Substitutions in a nanobody against a bacterial DUF1330 protein

Our target was a DUF1330 domain-containing protein from bacteria.

Target sequence: MTDLPVHVVANFTVQDAAKYREYEKGFFPILKKHGGEFITFDDSSVTFEGAAPPEGRIVLLKFPSQQAATAWYDDPDYQALSEHRRAGTTLNFLTMVHSIAPRN

Starting nanobody, numbered sequentially along the chain: EVQLVESGGGLVQPGGSLTLSCAASGFTFSDWYMAWYRQAPGKKRELVAFITLDGTTEYMDSVKGRFTISRDNAKNSVYLQMNSLRAEDTAVYYCAAFDFAEGISSWGQGTLVTVSS

Predicted complex (target, then binder):
């Protein structure tokens, strides 16, 4: 079993800035608790092709493993914090993306 | 009106230290991310460091271990402590503020740092 890093991609639109700000206040400490790394956000992404382009903000995170990302999402403190995000955004997806395992 | 005023730039020798300050007004300072960017002549403006609402910091790789960003919400100020300065650090340094929840940004006028023998 190889522990490979994973990425988490979120796509959402902020509908209520005050509610979203409550999520922001607690986000980074919990991210760092699980070894997560904030990679980027983008409010102006460019879709080169496809019928369903993302709308709104793209956020990209990295975790050292699937186990770390899962522990982050399942953390009761993160889930409680996420109620602010759920109330303040229209979420399209929050999705974990696996690395390709190396081959011999 | 959002205002950001940088200070502390100047001429410094390689290996030296300098502290940049940015005084902010016109917004609820504790609700905004703060950052330092820099732009060398003929180069793109680049992020140097940012500090979140809760004080979490991130740095570009070339300054890690040498630069420290901090904020003092009581004084509405953000700082960049620059140690072990190199010629490559020569640039105009900009204070920037971001309210990501509202999608708003503001920028200072910049302060010049020159690292030269």
């Amino acid at each position: 079993m190889t522990d490979l890093p994973v990425h988490v991609v979120a796509n959402f639109t902020v509908q209520d800035a005050a509610k979203y700000r409550e999520y922001e206040k607690g986000f980074f400490p919990i991210l760092k608790k699980h070894g997560g790394e904030f990679i980027t956000f983008d409010d102006s992404s460019v879709t080169f092709e496809g019928a369903a382009p993302p709308e709104g903000r793209i956020v990209l995170l990295k975790f050292p493993s699937q186990q770390a990302a899962t522990a982050w999402y399942d953390d009761p403190d993160y889930q409680a914090l996420s109620e602010h995000r759920r109330a303040g955004t229209t979420l399209n997806f929050l999705t974990m993306v696996h690395s390709i395992a190396p081959r011999n | 009106e959002v205002q950001l005023v940088e200070s502390g730039g100047g001429l410094v020798q390689p290996g030296g230290s300098l502290t940049l300050s940015c005084a902010a007004s016109g917004f609820t300072f504790s609700d905004w991310y703060m950052a330092w960017y820099r732009q060398a002549p003929g180069k793109k403006r680049e992020l140097v460091a940012f500090i979140t609402l809760d004080g979490t910091t991130e740095y570009m790789d070339s300054v890690k271990g040498r630069f420290t960003i901090s904020r003092d919400n009581a004084k509405n100020s953000v700082y960049l402590q620059m140690n072990s300065l190199r010629a490559e650090d020569t640039a105009v340094y900009y204070c920037a503020a971001f309210d990501f929840a509202e999608g708003i940004s503001s920028w200072g006028q910049g302060t010049l740092v020159t690292v030269s023998s």

All structures and binding effects were computed rather than measured, so they may be mistaken.

The first step made two substitutions in the binder, Y33D in CDR1 and F50L in CDR2, and the pair ranked worse than the start. Y33 had hydrogen-bonded to target E24 and leaned against target F28, while F50 had covered target F38. The variant could not be placed reliably, so we can only suppose that removing both rings left those phenylalanines poorly covered. The start remained our reference, the best design so far.

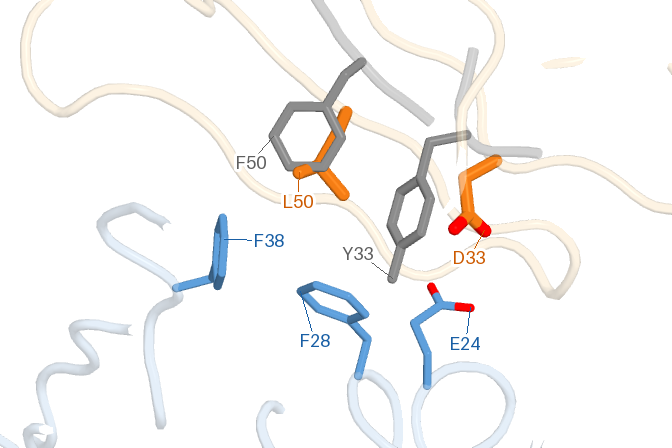
Y33D and F50L beside target E24, F28 and F38, with old side chains in gray, new ones in orange and target residues in blue. The close-ups each come from a single predicted structure, whose polar contacts are dashed; a bond that most other predictions lack is treated as absent in the text.

Next came T52S and E58Q in CDR2, which came out ahead in the prediction. Serine kept the threonine's contact with target F28. Position 58 gave up a salt bridge to target K32, and the glutamine instead lay against target E37 and F38, hydrogen-bonding to the backbone of F38. A neutral amide plausibly sits more comfortably beside E37 than an acid would, although neither substitution was tested alone. This variant became the reference.

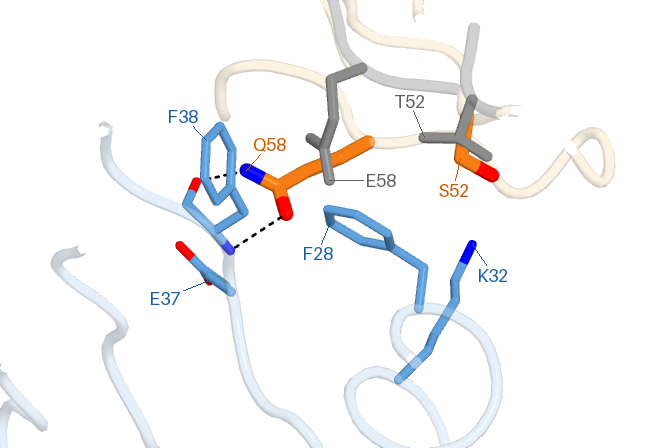
T52S and E58Q with target F28, K32, E37 and F38.

D31E in CDR1 with I104K in CDR3 was predicted to be tolerated, ranking about level. D31 had touched target R21 and made a backbone hydrogen bond to it, whereas the longer glutamate formed a salt bridge with it. Position 104 had no lasting target contact either way. One polar interaction seemed to have replaced another, and the reference stayed.

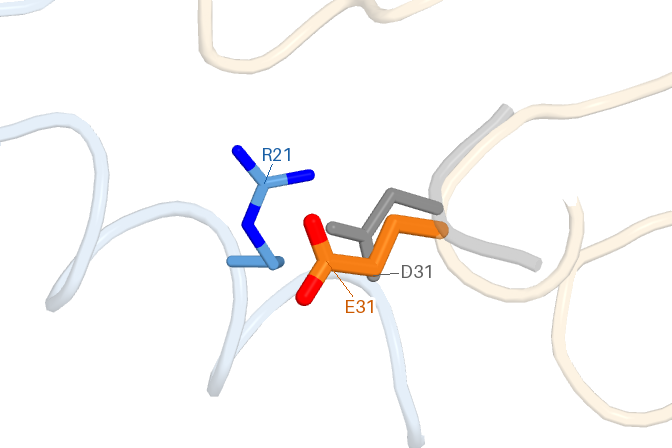
D31E next to target R21.

The CDR2 pair F50V and S52L was inferior by the score. In the reference, F50 spanned target F28 and F38, and the short valine held on to neither. Leucine still met F28, but binder T56 lost it. Thinner coverage of this aromatic patch was a likely cause, and the pair was dropped.

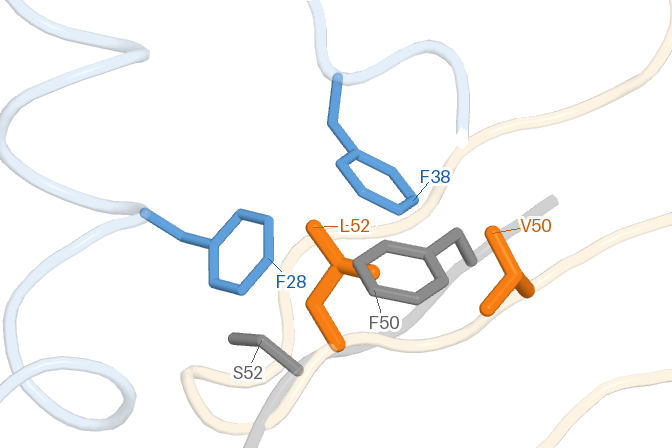
F50V and S52L facing target F28 and F38.

Then D31E returned, with Y33N in the same loop, and the design ranked far better. Asparagine preserved the hydrogen bond to target E24 without the tyrosine's packing against target E24 and F28, and E31 made a backbone hydrogen bond to target R21. Elsewhere on the binder, framework L47 reached target F38, T56 touched target K32, and T57 hydrogen-bonded to that lysine. Perhaps the smaller residue at 33 let the binder settle closer. The earlier level result with D31E fits that reading without proving it. Both substitutions entered the reference.

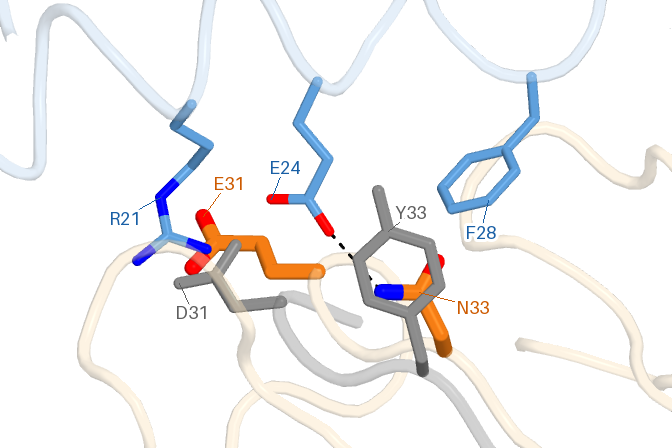
D31E and Y33N with target R21, E24 and F28.

From there, N33F with E102L in CDR3 came out behind. Phenylalanine reached target F28 and F38 but had no polar group to offer target E24. The binder also lost the new L47 contact, the T57 hydrogen bond, and a salt bridge from framework K64 to target E37. Position 102 only grazed target A17 and R21 before and after, making position 33 the likelier cause. Neither change was kept.

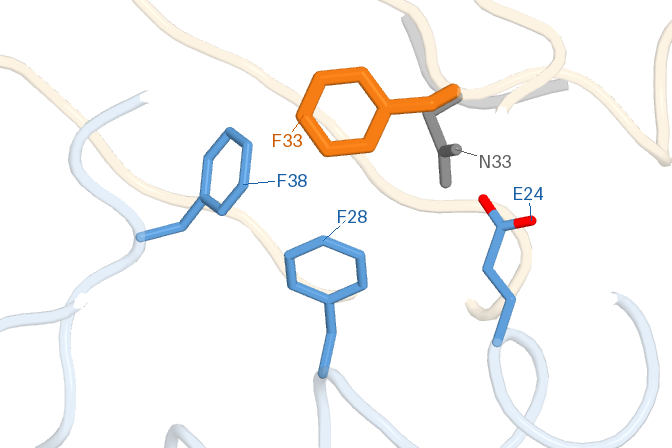
N33F among target E24, F28 and F38.

F100L and E102L, both in CDR3, were predicted to impair binding severely. F100 had rested against target E24, F28 and F41, with a backbone hydrogen bond to target R57. Leucine kept these and also reached target Y20, F27 and F38, while position 102 stayed marginal. However, binder L47 and Q58 lost their packing against F38, and binder L53 left E24. The loop's new contacts may have come at the expense of the overall fit. The reference stood.

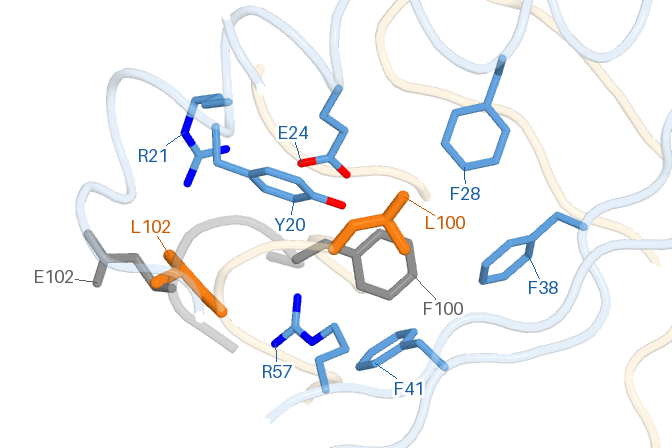
F100L and E102L with target Y20, R21, E24, F28, F38, F41 and R57.

Combining Q58F with E102N ranked far worse. The ring still touched target F38, but it could not reproduce the glutamine's hydrogen bond to that backbone, and it lost target E37. N102 merely brushed target A17. Binder D54 gained a salt bridge to target K32, which apparently did not make up for the missing amide, and the variant was set aside.

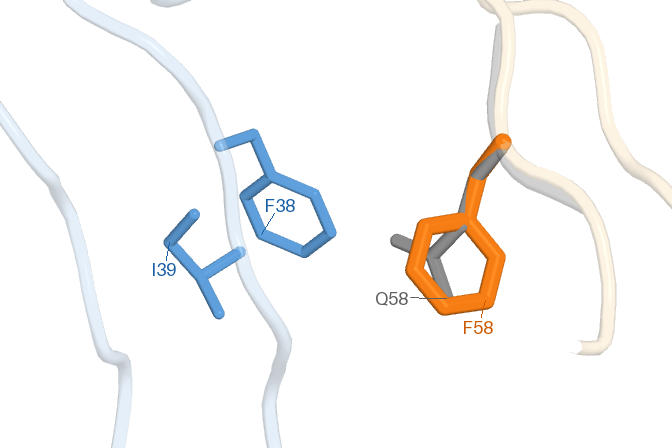
Q58F near target F38 and I39, with the old binder laid onto the new pose.

The neighbouring CDR2 substitutions T56F and T57S were far inferior by the score. Both threonines had engaged target K32, T56 through packing and T57 through hydrogen bonds. F56 lay against target F28 and F38 and left the lysine, while S57 had no stable partner despite keeping a hydroxyl. Releasing K32 probably cost more than the ring returned, and both threonines stayed.

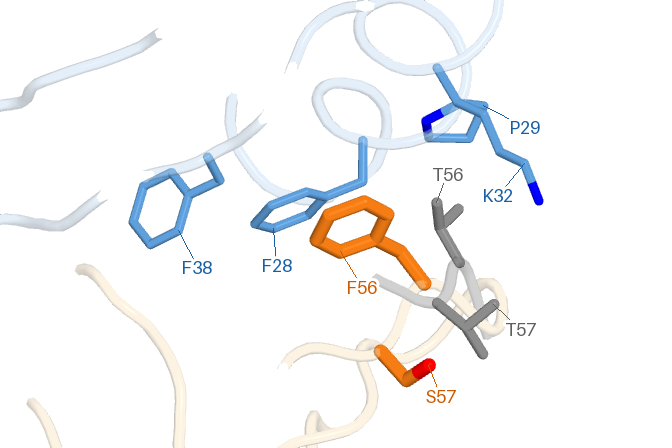
T56F and T57S beside target F28, P29, K32 and F38.

N33F together with D54F in CDR2 came out far behind. Once again, F33 exchanged the hydrogen bond to target E24 for contact with target F28 and F38, and the same interactions of binder L47, T57 and K64 disappeared. Position 54 moved from target P29 to K25. The added rings seemed a poor trade for polar interactions, so the reference was unchanged.

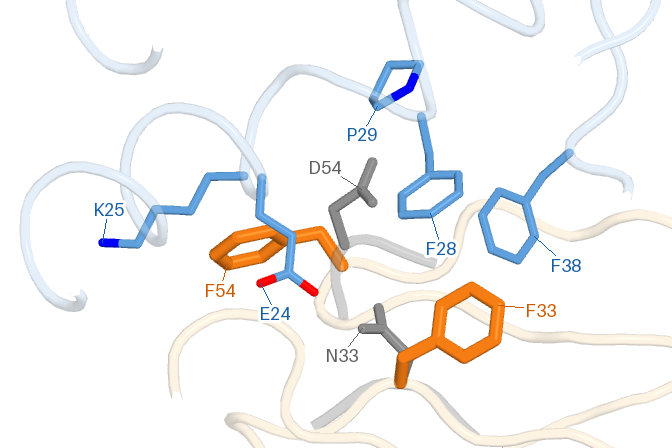
N33F and D54F with target E24, K25, F28, P29 and F38.

The next step, Q58L with E102A, was predicted to be highly damaging. No dependable pose emerged, so there were no new contacts to read. Leucine's side chain cannot make the glutamine's hydrogen bond to target F38, which may have mattered more than trimming the peripheral E102. Neither was carried forward.

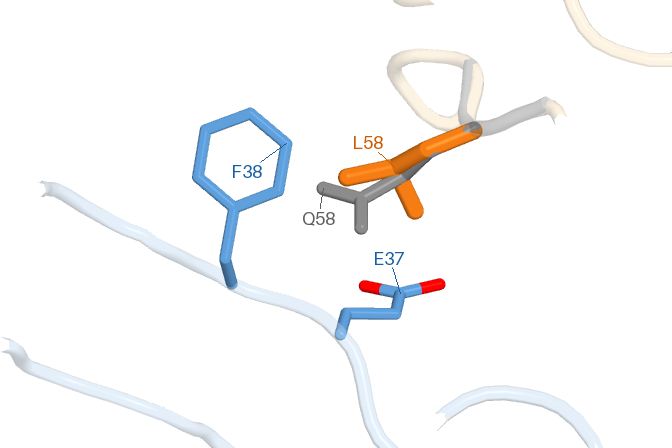
Q58L by target E37 and F38, with the variant laid onto the earlier design's pose.

The reversion E31D, paired with Q58Y, ranked worse. D31 touched target R21 without the backbone hydrogen bond that E31 had made. Tyrosine, like phenylalanine before it, lay against target F38 but lost both the backbone bond and target E37, and binder K64 lost its salt bridge too. A hydroxyl on a ring was apparently no replacement for the amide, and the reference held.

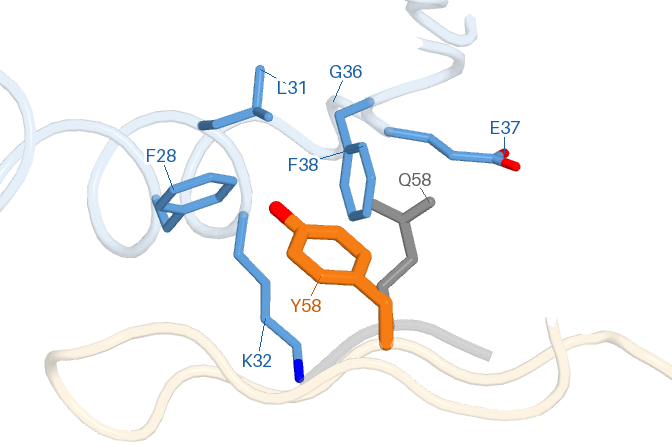
Q58Y among target F28, L31, K32, G36, E37 and F38.

With F50Y in CDR2 and A101M in CDR3, the design fell far behind in the prediction. F50 had sat against target F28 and F38, and A101 against target A17 and R21. A hydroxyl in a nonpolar patch or a long side chain against the helix could each have been costly, but the pose was too uncertain to tell. Both were discarded.

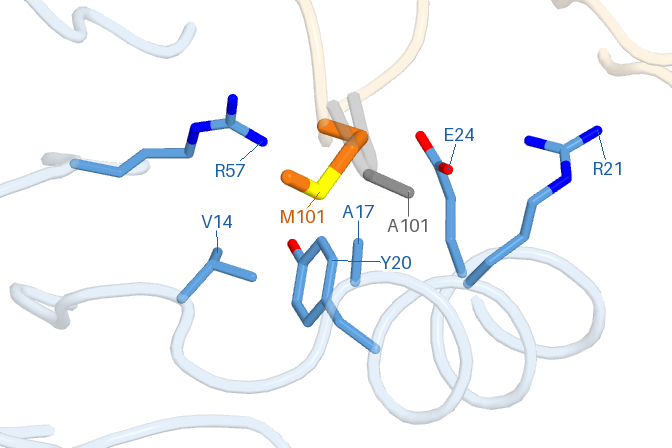
A101M with target V14, A17, Y20, R21, E24 and R57.

N33Y with F100L ranked far worse. The restored tyrosine hydrogen-bonded to target E24 and regained its old packing, yet the L47, T56 and T57 contacts that the binder had acquired alongside asparagine vanished. This suggested that size at 33 mattered as well as hydrogen bonding. L100 also lost target E24 and F28 while keeping F41 and R57, so the blame could not be divided. The reference stayed.

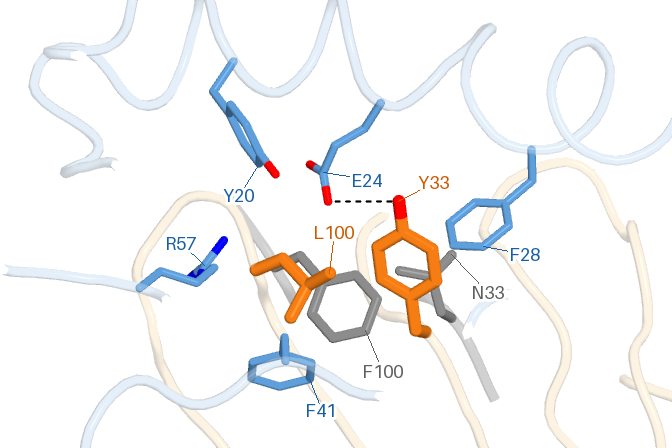
N33Y and F100L beside target Y20, E24, F28, F41 and R57.

Within CDR3, F100D and A101N were predicted to impair binding greatly. The variant had no reliable placement. Chemically, it removed the ring from target F28 and F41, put an acid where target E24 had been a neighbour, and enlarged the residue facing target A17 and R21. Any of these might have hurt, and the pair went no further.

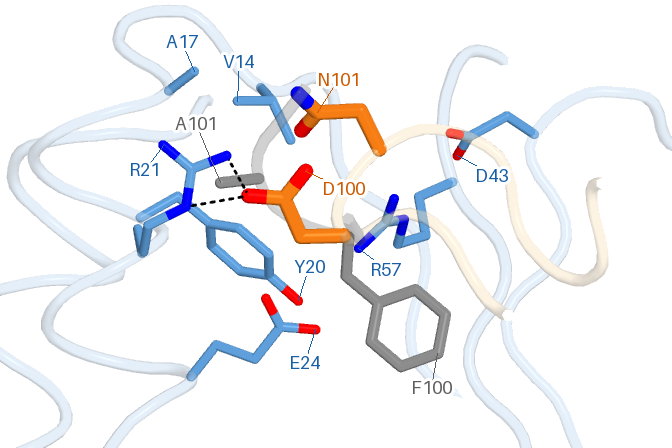
F100D and A101N with target V14, A17, Y20, R21, E24, D43 and R57.

D54Y with A101K proved far inferior by the score. Like the earlier phenylalanine, Y54 left target P29 for K25. K101 still touched target A17 and R21, but it brought a positive charge close to that arginine, where repulsion would be expected. Binder L47 and K64 also lost their partners, and neither substitution was retained.

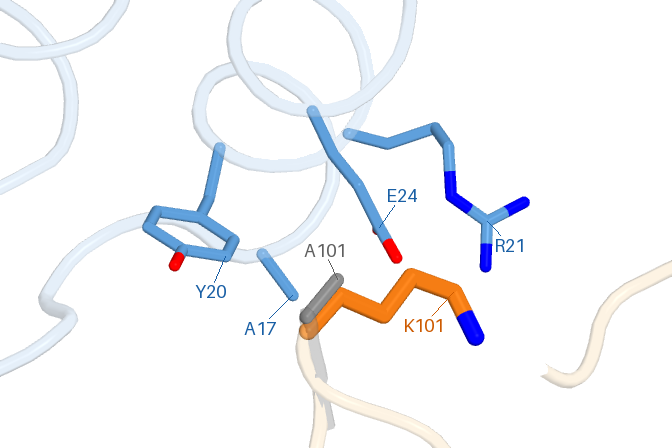
A101K near target A17, Y20, R21 and E24.

Another CDR3 pair, D99G and A101T, came out far behind. D99 had formed a salt bridge with target R21 while sitting close to the like-charged target E24. Glycine removed both attraction and repulsion, leaving only glancing contacts. T101 just skimmed target A17 and Y20, without the alanine's close fit. The loop had probably lost its hold on R21, and the reference remained.

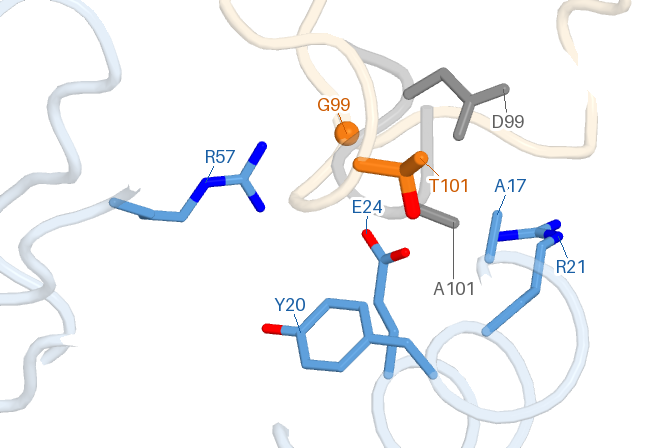
D99G and A101T with target A17, Y20, R21, E24 and R57.

S52Y with F100L was predicted to be very damaging. Tyrosine covered target F28 and F38, while binder F50 lost both and binder L47 lost F38. L100 kept the phenylalanine's partners. The new ring seemed to displace existing packing, although F100L had accompanied poor results before. The pair was not adopted.

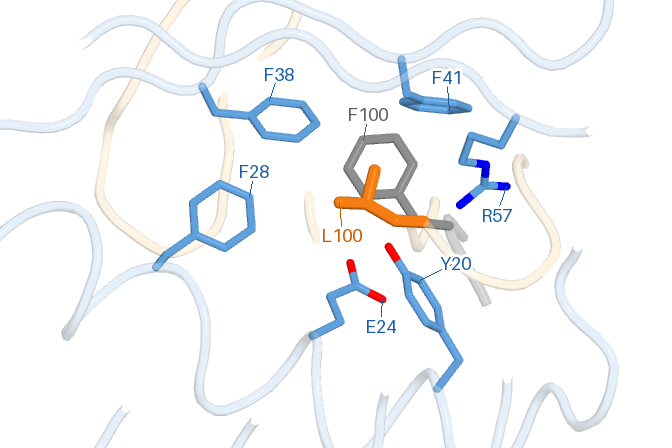
F100L among target Y20, E24, F28, F38, F41 and R57.

S52E with G103N in CDR3 ranked far worse than the reference. Serine had lain against target F28, and glycine had only brushed target D43 and R57. A charge beside the ring or a stiffer loop might explain the result, but without a trustworthy pose both remained guesses.

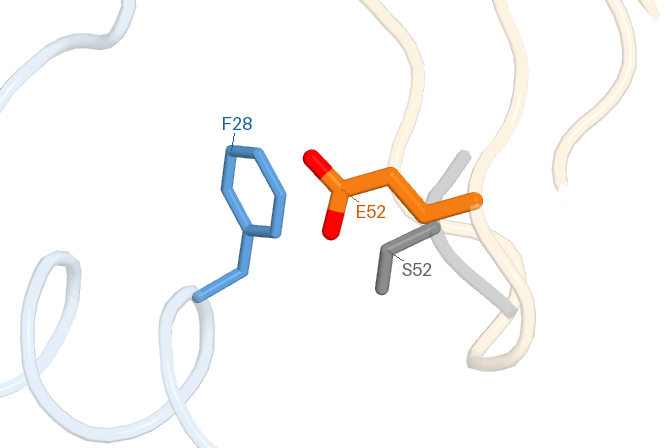
S52E beside target F28.

The best design overall therefore carried D31E, Y33N, T52S and E58Q. It ranked far better than the start, and its interface was predicted with confidence.

Final sequence: EVQLVESGGGLVQPGGSLTLSCAASGFTFSEWNMAWYRQAPGKKRELVAFISLDGTTQYMDSVKGRFTISRDNAKNSVYLQMNSLRAEDTAVYYCAAFDFAEGISSWGQGTLVTVSS

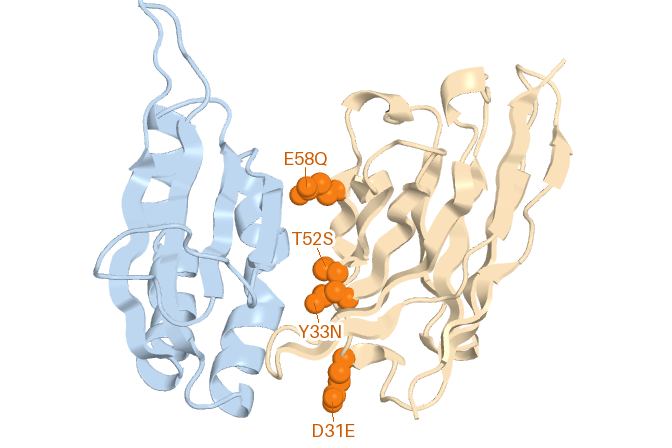
The whole final complex, with the target in pale blue, the binder in pale orange and the side chains that differ from the start as orange spheres.

So what did this target want from a binder? Bearing in mind that the substitutions came in pairs, the predictions favored phenylalanines at binder positions 50 and 100 to cover target F28, F38 and F41, with help from binder L47. Around them, they favored modest polar side chains: N33 for target E24, Q58 for the backbone of target F38, and T56 and T57 for target K32. They also favored an acid at 99 opposite target R21, and small residues at 52 and 101.

The predictions went against bulk or charge at those two small positions, against shrinking the two central rings, and against replacing the polar residues at 33, 54, 56 and 58 with aromatics. Several such variants gained contacts locally while losing them elsewhere, so a substitution was best judged by what happened across the whole interface.